Engineer: The target is a bacterial aromatic-ring-hydroxylating dioxygenase subunit beta.

Target sequence: MENNPQVDDATYRRILNFLYDEAELFDQHAYGRWLERVTPDIRYRMPGRGFYEGQAPQSQFVNGYFDDDYATLATRIELWSRPSTTTAESPPTITRHFVTNIRAYDGGQPGTFLVTSHVLVFRVRPTQSTPYFFSGRREDRLREEGGELRLAARDILMDEVVLMSPNLSFLV

Starting minibinder: MNREELVKILRKLLEYLGYNDLTDKEVRKVLRSIMKLAGKEEEMDYDTFLIYSFRFLPQFSYEQVKKALEEVMNE

Structure prediction before any mutation:
């Protein structure tokens, strides 16, 4: 990834704004609008922190929290938007996504880009005073479609071995 | 457990977790997503279903999903 040429400044600015716009959608809980900014062949993955070198890819992902294609993401988001009498998300959780250390590289095909970033998500429930922080690194593939950037893949490398929060009620 | 057994169990699990208005089509769509996440096509054992239901529904803790499934299976 770091061995590919870096994108030019104008392209870097577009990618920066894409990621900042995405973070705003996440903080607004606008996940349906976020789905309009991914490709139909999206792969959205957050494997477990465990080290399983030499294992088959399937067994690696059985330890993860996300391994979604578009249909799976859409289904998850639909359930997320439904009222539930048992969810901890009433009233809604407050989040703030901080996206930093953004580096962007040519993806090897026209209109494709490889992007790395660090993410810190501040999360607090209005009924609780103790915030939760999620920290991780993202490895993204972006694709240009119809003059617009869309997310084609996200691999999230979380810094925690096991999530300390009882649930992960936000996208990263 | 085969796919049709899993549909019935999943409906009860989702109802226990507070989702009472799901159509059969919606429940099957959720099951399809869970089975795909687990790499399964036709059947799934209890422990695999628990783990991947939890991972598919990350707004609930593991203990919430586990308790719900135990109650459903004891009905």
């Amino acid at each position: 990834m770091e061995n590919n040429p870096q994108v030019d400044d104008a392209t870097y600015r577009r990618i920066l704004n894409f990621l900042y716009d995405e973070a705003e959608l996440f903080d607004q809980h606008a996940y349906g609008r976020w789905l309009e900014r991914v490709t139909p062949d999206i792969r959205y993955r957050m494997p477990g922190r465990g080290f399983y070198e030499g294992q088959a890819p399937q067994s690696q992902f059985v330890n993860g929290y996300f391994d979604d294609d578009y249909a799976t993401l859409a289904t998850r988001i639909e359930l997320w938007s439904r009222p539930s009498t048992t969810t901890a998300e009433s009233p809604p959780t407050i989040t703030r996504h901080f996206v930093t250390n953004i580096r962007a590289y040519d993806g090897g095909q026209p209109g494709t880009f490889l992007v790395t970033s660090h993410v810190l998500v501040f999360r607090v429930r209005p009924t609780q005073s103790t915030p939760y922080f999620f920290s991780g690194r993202r490895e993204d593939r972006l694709r240009e479609e119809g003059g617009e950037l869309r997310l084609a893949a996200r691999d999230i490398l979380m810094d925690e071995v096991v999530l300390m929060s009882p649930n992960l009620s936000f996208l990263v | 457990m085969n796919r049709e057994e899993l549909v019935k169990i999943l409906r009860k699990l989702l109802e226990y977790l507070g989702y009472n208005d799901l159509t059969d089509k919606e429940v099957r769509k959720v099951l399809r997503s869970i089975m795909k996440l687990a790499g399964k096509e036709e059947e799934m054992d209890y422990d695999t279903f628990l783990i991947y239901s939890f991972r598919f529904l990350p707004q609930f803790s593991y203990e919430q999903v586990k308790k719900a499934l135990e109650e459903v299976m004891n009905e």

Analyst: All structures and binding outcomes here are computed predictions, not measurements.

Engineer: What is the predicted verdict on the binder substitutions p.Leu17Ile/p.Phe60Tyr: tighter, looser or the same?

Analyst: About the same, so the start remains the running best. Position 17 loses its backbone hydrogen bonds to target Ser84 and Thr86. Phe60 rests against target Thr87, whereas Tyr60 only grazes Ala88 and Asn167. The contacts don't explain why these losses cost so little.

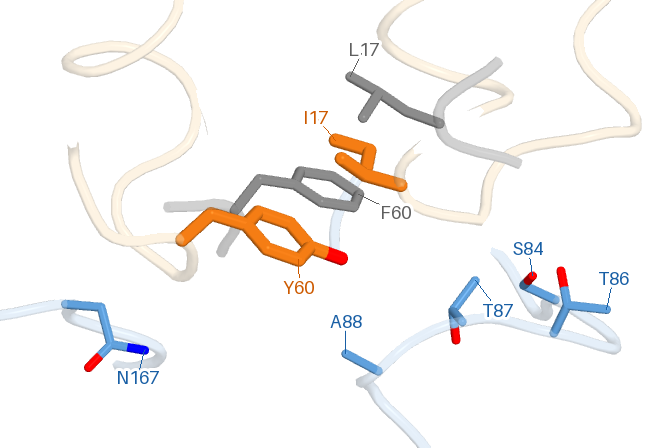
Substitutions p.Leu17Ile/p.Phe60Tyr near target Ser84, Thr86 and Thr87, with old side chains gray, new ones orange and target residues blue. Throughout, dashed lines are the polar contacts of just the one model drawn; the text follows the consensus of the predictions, so the two can differ.

Engineer: Assess whether p.Lys29Arg/p.Lys36His damages predicted binding.

Analyst: It doesn't; binding improves, and both are kept. The helix 2 lysines give up salt bridges to target Glu78 and Asp69. Instead, Arg29 lies against target Ala71 and Thr75, and His36 hydrogen-bonds to target Asp67. Close fit may matter more here than charge pairing, though neither substitution is tested alone.

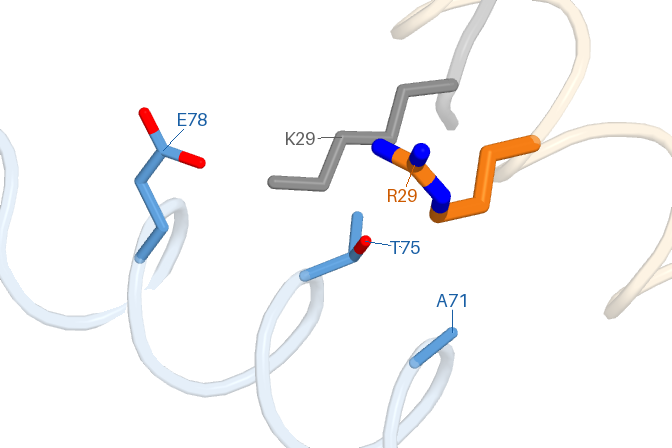
Substitution p.Lys29Arg with target Ala71, Thr75 and Glu78.

Engineer: Relative to the running best, is p.Ile51Met/p.Pro58Ser modelled as tighter or looser?

Analyst: Far tighter, and it becomes the running best. Met51 reaches target Gln60 and Phe61, where isoleucine has no lasting contact. Ser58 gives up proline's packing against target Trp80 but hydrogen-bonds to the Leu168 backbone through both main chain and side chain. Serine offers an amide hydrogen and a hydroxyl that proline lacks, plausibly anchoring the loop, though either substitution could drive the gain.

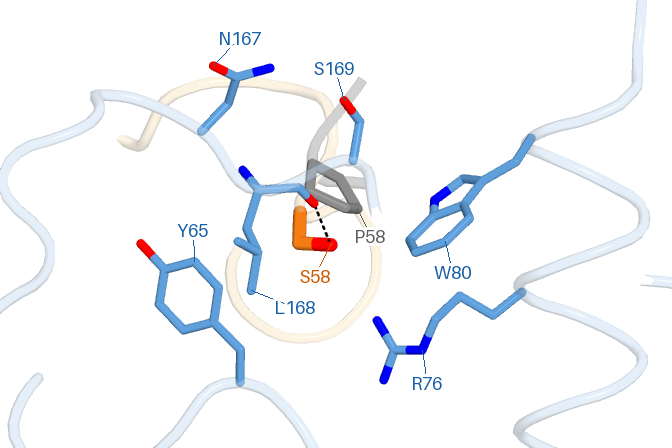
Substitution p.Pro58Ser with target Trp80, Asn167 and Leu168.

Engineer: True or false: p.Asp21His/p.Leu37Phe would boost predicted affinity.

Analyst: False; it falls sharply. His21 loses a faint contact with target Arg82. Phe37 spreads over target Phe61 and Gly64 through Asp67, but the binder shifts, breaking salt bridges to target Arg82 and Asp69. The ring may be too bulky for leucine's place beside target Asp67 and Thr72.

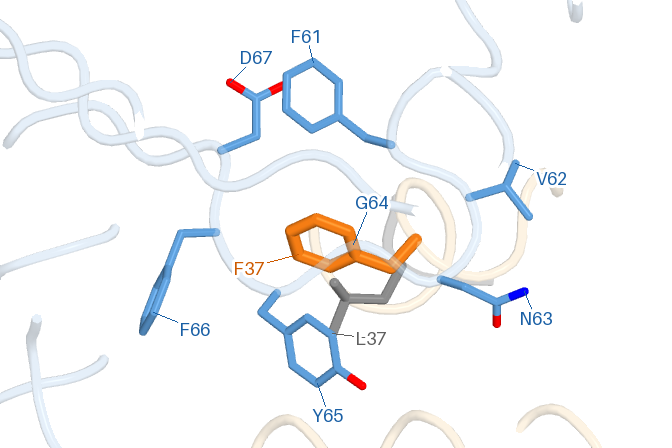
Substitution p.Leu37Phe, binders superimposed, with target Phe61, Tyr65 and Asp67.

Engineer: Which way does computed binding move with p.Arg55Ala/p.Ser58Gln?

Analyst: Downward. Ala55 gains a backbone hydrogen bond to target Arg76 but loses arginine's hold on Asn63 through Tyr65. Gln58 bonds to target Tyr65 and Asn167 instead of Leu168, perhaps being too long to reproduce serine's geometry.

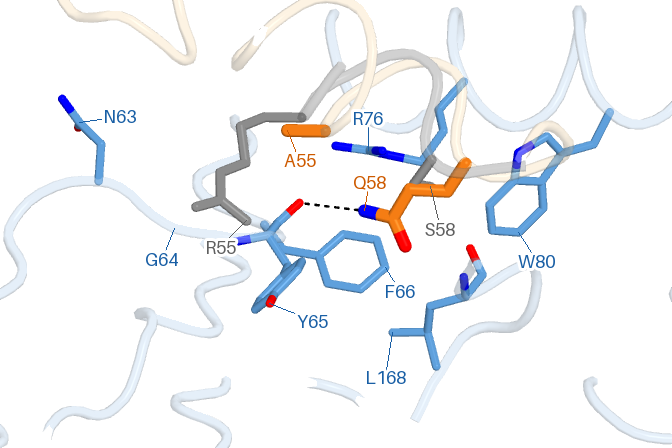
Substitutions p.Arg55Ala/p.Ser58Gln with target Tyr65, Arg76 and Leu168.

Engineer: Would p.Glu26Trp/p.Gln59Glu be expected to raise or lower binding?

Analyst: Lower it, most likely. Trp26 covers target Thr75, Glu78 and Leu79 but forfeits the salt bridge to Arg82. Glu59 loses a backbone hydrogen bond to target Asn167 and sits against target Glu89, where like charges may repel.

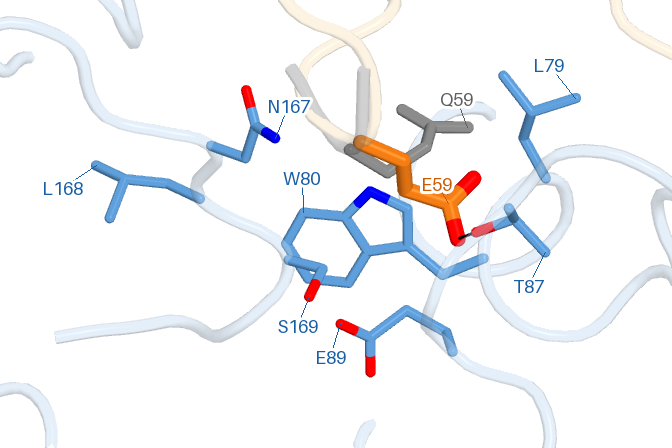
Substitution p.Gln59Glu with target Trp80, Glu89 and Asn167.

Engineer: Give a verdict on p.Leu22Glu/p.Arg55Lys: tighter, looser or the same?

Analyst: Much looser, by prediction. Glu22 replaces packing against target Arg82 with a salt bridge, while Lys55 hydrogen-bonds to target Gly64 and Arg76 instead of Asn63. These reasonable-looking contacts don't explain the drop; possibly leucine helps shape the binder's loop.

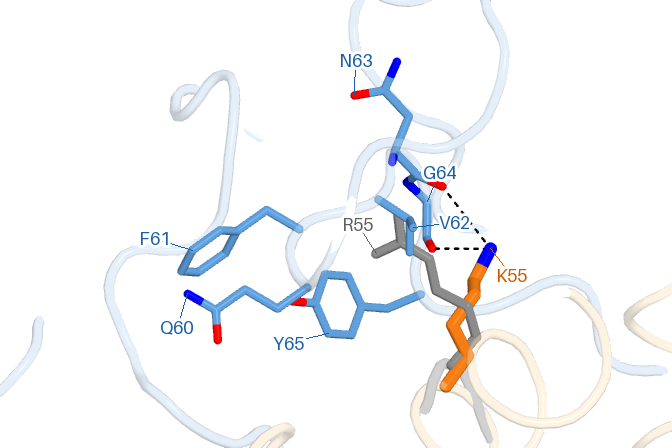
Substitution p.Arg55Lys with target Asn63, Gly64 and Tyr65.

Engineer: Does p.Val30Ser/p.Ser61Ala damage binding?

Analyst: It does; predicted binding suffers badly. Position 30 only brushes the target either way, Ala61 loosens the contact with target Pro166, and binder Arg32 loses its hydrogen bond to target Thr72. Those changes are modest, so lost hydrophobic packing within the binder may contribute.

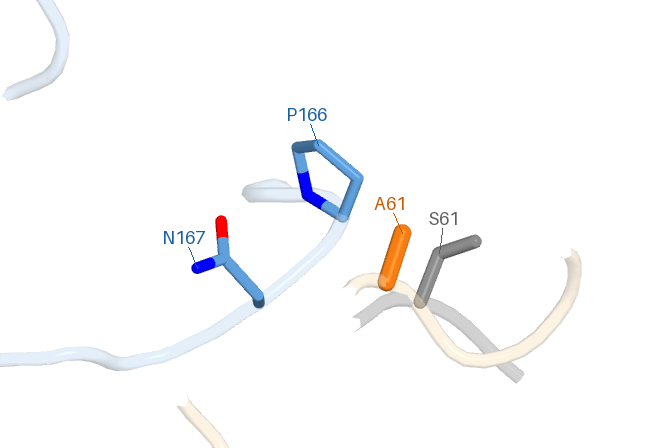
Substitution p.Ser61Ala with target Pro166 and Asn167.

Engineer: Against the running best, is p.Leu22Thr/p.Glu26Ser tighter or looser?

Analyst: Far looser in the prediction. Target Arg82 loses both leucine's packing and glutamate's salt bridge, and binder Arg32 lets go of target Asp69 and Thr72. The shorter side chains seem unable to hold Arg82, and new hydrogen bonds elsewhere don't compensate.

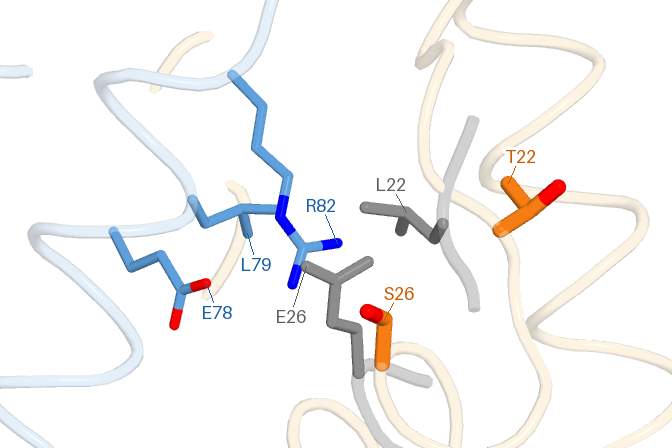
Substitutions p.Leu22Thr/p.Glu26Ser with target Glu78, Leu79 and Arg82.

Engineer: True or false: p.Leu17Ile/p.Gly18Leu would boost affinity.

Analyst: False; predicted affinity drops steeply. The original residues lightly touch target Thr86 and Thr85, but the variant cannot be placed reliably. Since Ile17 is tolerated in the first step, suspicion falls on replacing Gly18, whose flexibility the binder's loop may need.

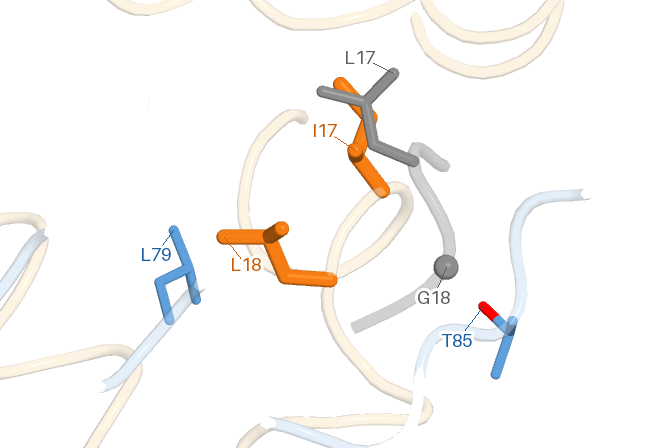
Substitutions p.Leu17Ile/p.Gly18Leu, binders superimposed, with target Leu79 and Thr85.

Engineer: Which direction does modelled binding take with p.Arg55His/p.Ser58Phe?

Analyst: Steeply downward. His55 bonds to target Gly64 and Arg76 but no longer lies against Tyr65. Phe58 contacts target Phe66, Trp80 and Leu171 and keeps the main-chain bond to Leu168, yet lacks serine's hydroxyl bond. This spot may suit a small polar residue better than added bulk.

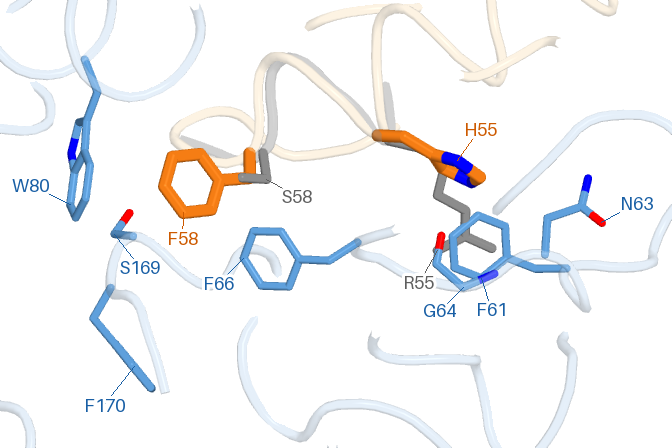
Substitutions p.Arg55His/p.Ser58Phe with target Gly64, Phe66 and Trp80.

Engineer: Should we expect p.Leu37Asp/p.Leu57Ile to raise or lower binding?

Analyst: Lower it greatly, most likely. Ile57 settles against target Leu79. Asp37 trades packing against target Asp67 and Thr72 for a salt bridge to Arg76, but also approaches Asp68. Repulsion from that acidic stretch may outweigh the gains, and binder Arg32 and His36 both lose contact with target Asp69.

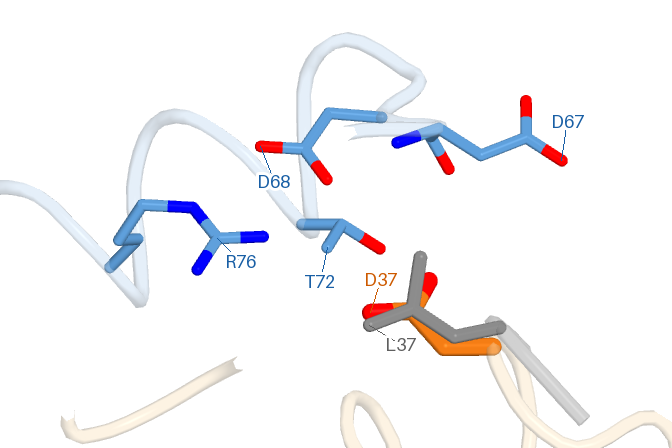
Substitution p.Leu37Asp with target Asp67, Asp68, Thr72 and Arg76.

Engineer: What is the verdict on p.Phe54Met/p.Arg55Lys: tighter, looser or the same?

Analyst: Tighter, as modelled, and both carry forward. Position 54 has no stable target contact before or after. Lys55 exchanges contacts with target Asn63 through Tyr65 for a backbone hydrogen bond to Arg76. Binder Tyr19 gains a bond to target Leu79, while binder Arg32 loses its bonds. The contacts don't clearly explain the gain, but Lys55 succeeding here points to Glu22 as the earlier liability.

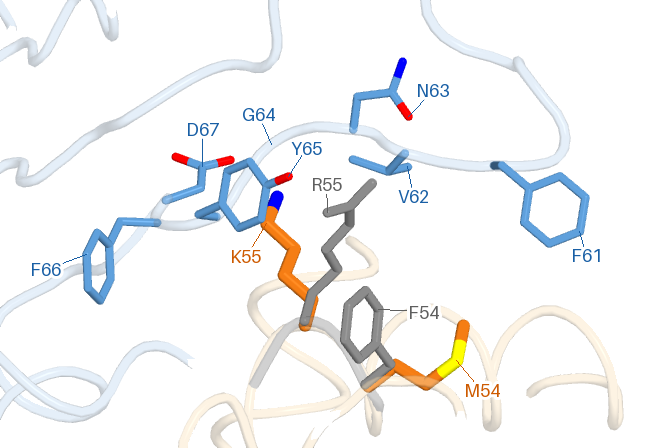
Substitutions p.Phe54Met/p.Arg55Lys with target Asn63, Gly64 and Tyr65.

Engineer: Assess whether p.Leu13Glu/p.Leu37Lys damages binding.

Analyst: It does; predicted binding suffers severely, and no dependable binding arrangement emerges. Leu13 makes no steady target contact, so a charge there might disturb the binder's fold. Lys37 replaces a leucine seated against target Asp67 and Thr72. Either could be responsible.

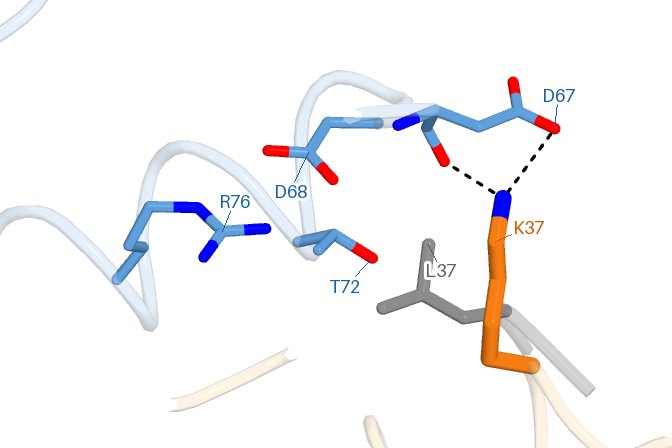
Substitution p.Leu37Lys with target Asp67, Asp68, Thr72 and Arg76.

Engineer: Is p.Leu22Asn/p.Lys55Asn predicted to be tighter or looser than the running best?

Analyst: Far looser. Asn22 hydrogen-bonds to target Arg82, which leucine only skims, and Asn55 adds bonds to target Tyr65 and Arg76. However, the binder shifts, and its Phe56 and Ser58 lose backbone bonds to target Arg76 and Leu168. The new bonds apparently come at the expense of overall fit.

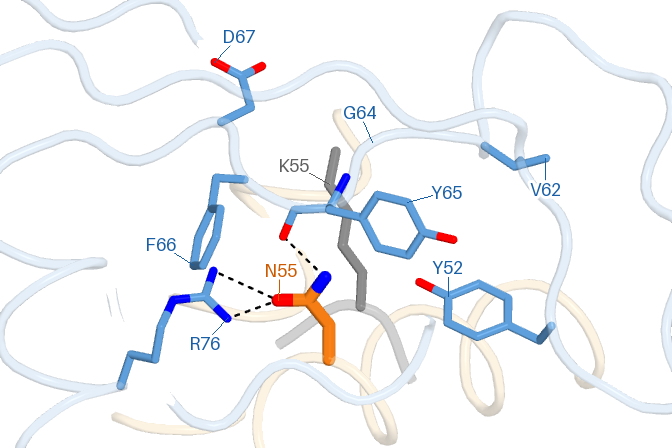
Substitution p.Lys55Asn with target Gly64, Tyr65 and Arg76.

Engineer: True or false: p.Leu17Pro/p.Val30Thr would boost affinity.

Analyst: False; computed affinity goes far down. Pro17 loses the backbone hydrogen bonds to target Ser84 and Thr86, perhaps by distorting the end of helix 1. Thr30 keeps valine's contact with target Leu79, but binder Glu26 loses its salt bridge to target Arg82.

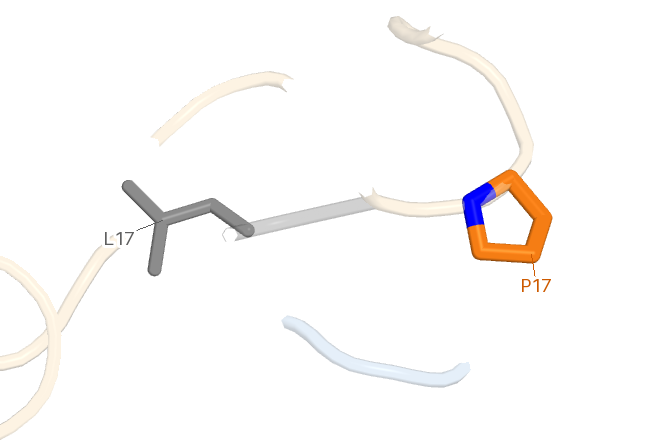
Substitution p.Leu17Pro, with the two binders superimposed.

Engineer: Which design is best overall?

Analyst: The one carrying p.Lys29Arg/p.Lys36His/p.Ile51Met/p.Phe54Met/p.Arg55Lys/p.Pro58Ser. It is predicted to bind far better than the start, with a confidently modelled interface.

Final sequence: MNREELVKILRKLLEYLGYNDLTDKEVRRVLRSIMHLAGKEEEMDYDTFLMYSMKFLSQFSYEQVKKALEEVMNE

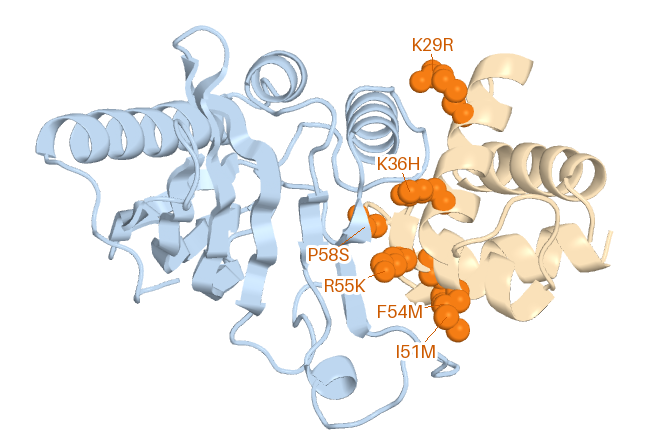
The final complex, target pale blue and binder pale orange, with side chains that differ from the start as orange spheres.

Engineer: What does this target want from a binder?

Analyst: The predictions favor a hold on three areas. Around target Leu79 through Thr86, the binder uses Leu17 for backbone hydrogen bonds, aromatic Tyr19 and hydrophobic Val30 for packing, and acidic Glu26 to pair with target Arg82. Along target Asp67 through Arg76, it uses small Ser33, hydrogen-bonding His36, aliphatic Leu37, aromatic Phe56 and the backbone of Lys55. Against target Pro166 through Leu168, it uses polar Gln59 and Ser61, with a small hydroxyl side chain at 58.

They also favor keeping binder Arg29, Met51 and Met54, plus Leu13, Gly18 and Leu22, despite little target contact in the final model. They disfavor polar replacements at 22 and 30, charge or a ring at 37, bulk at 58 and proline at 17. Because substitutions come in pairs, each single-position preference remains an inference.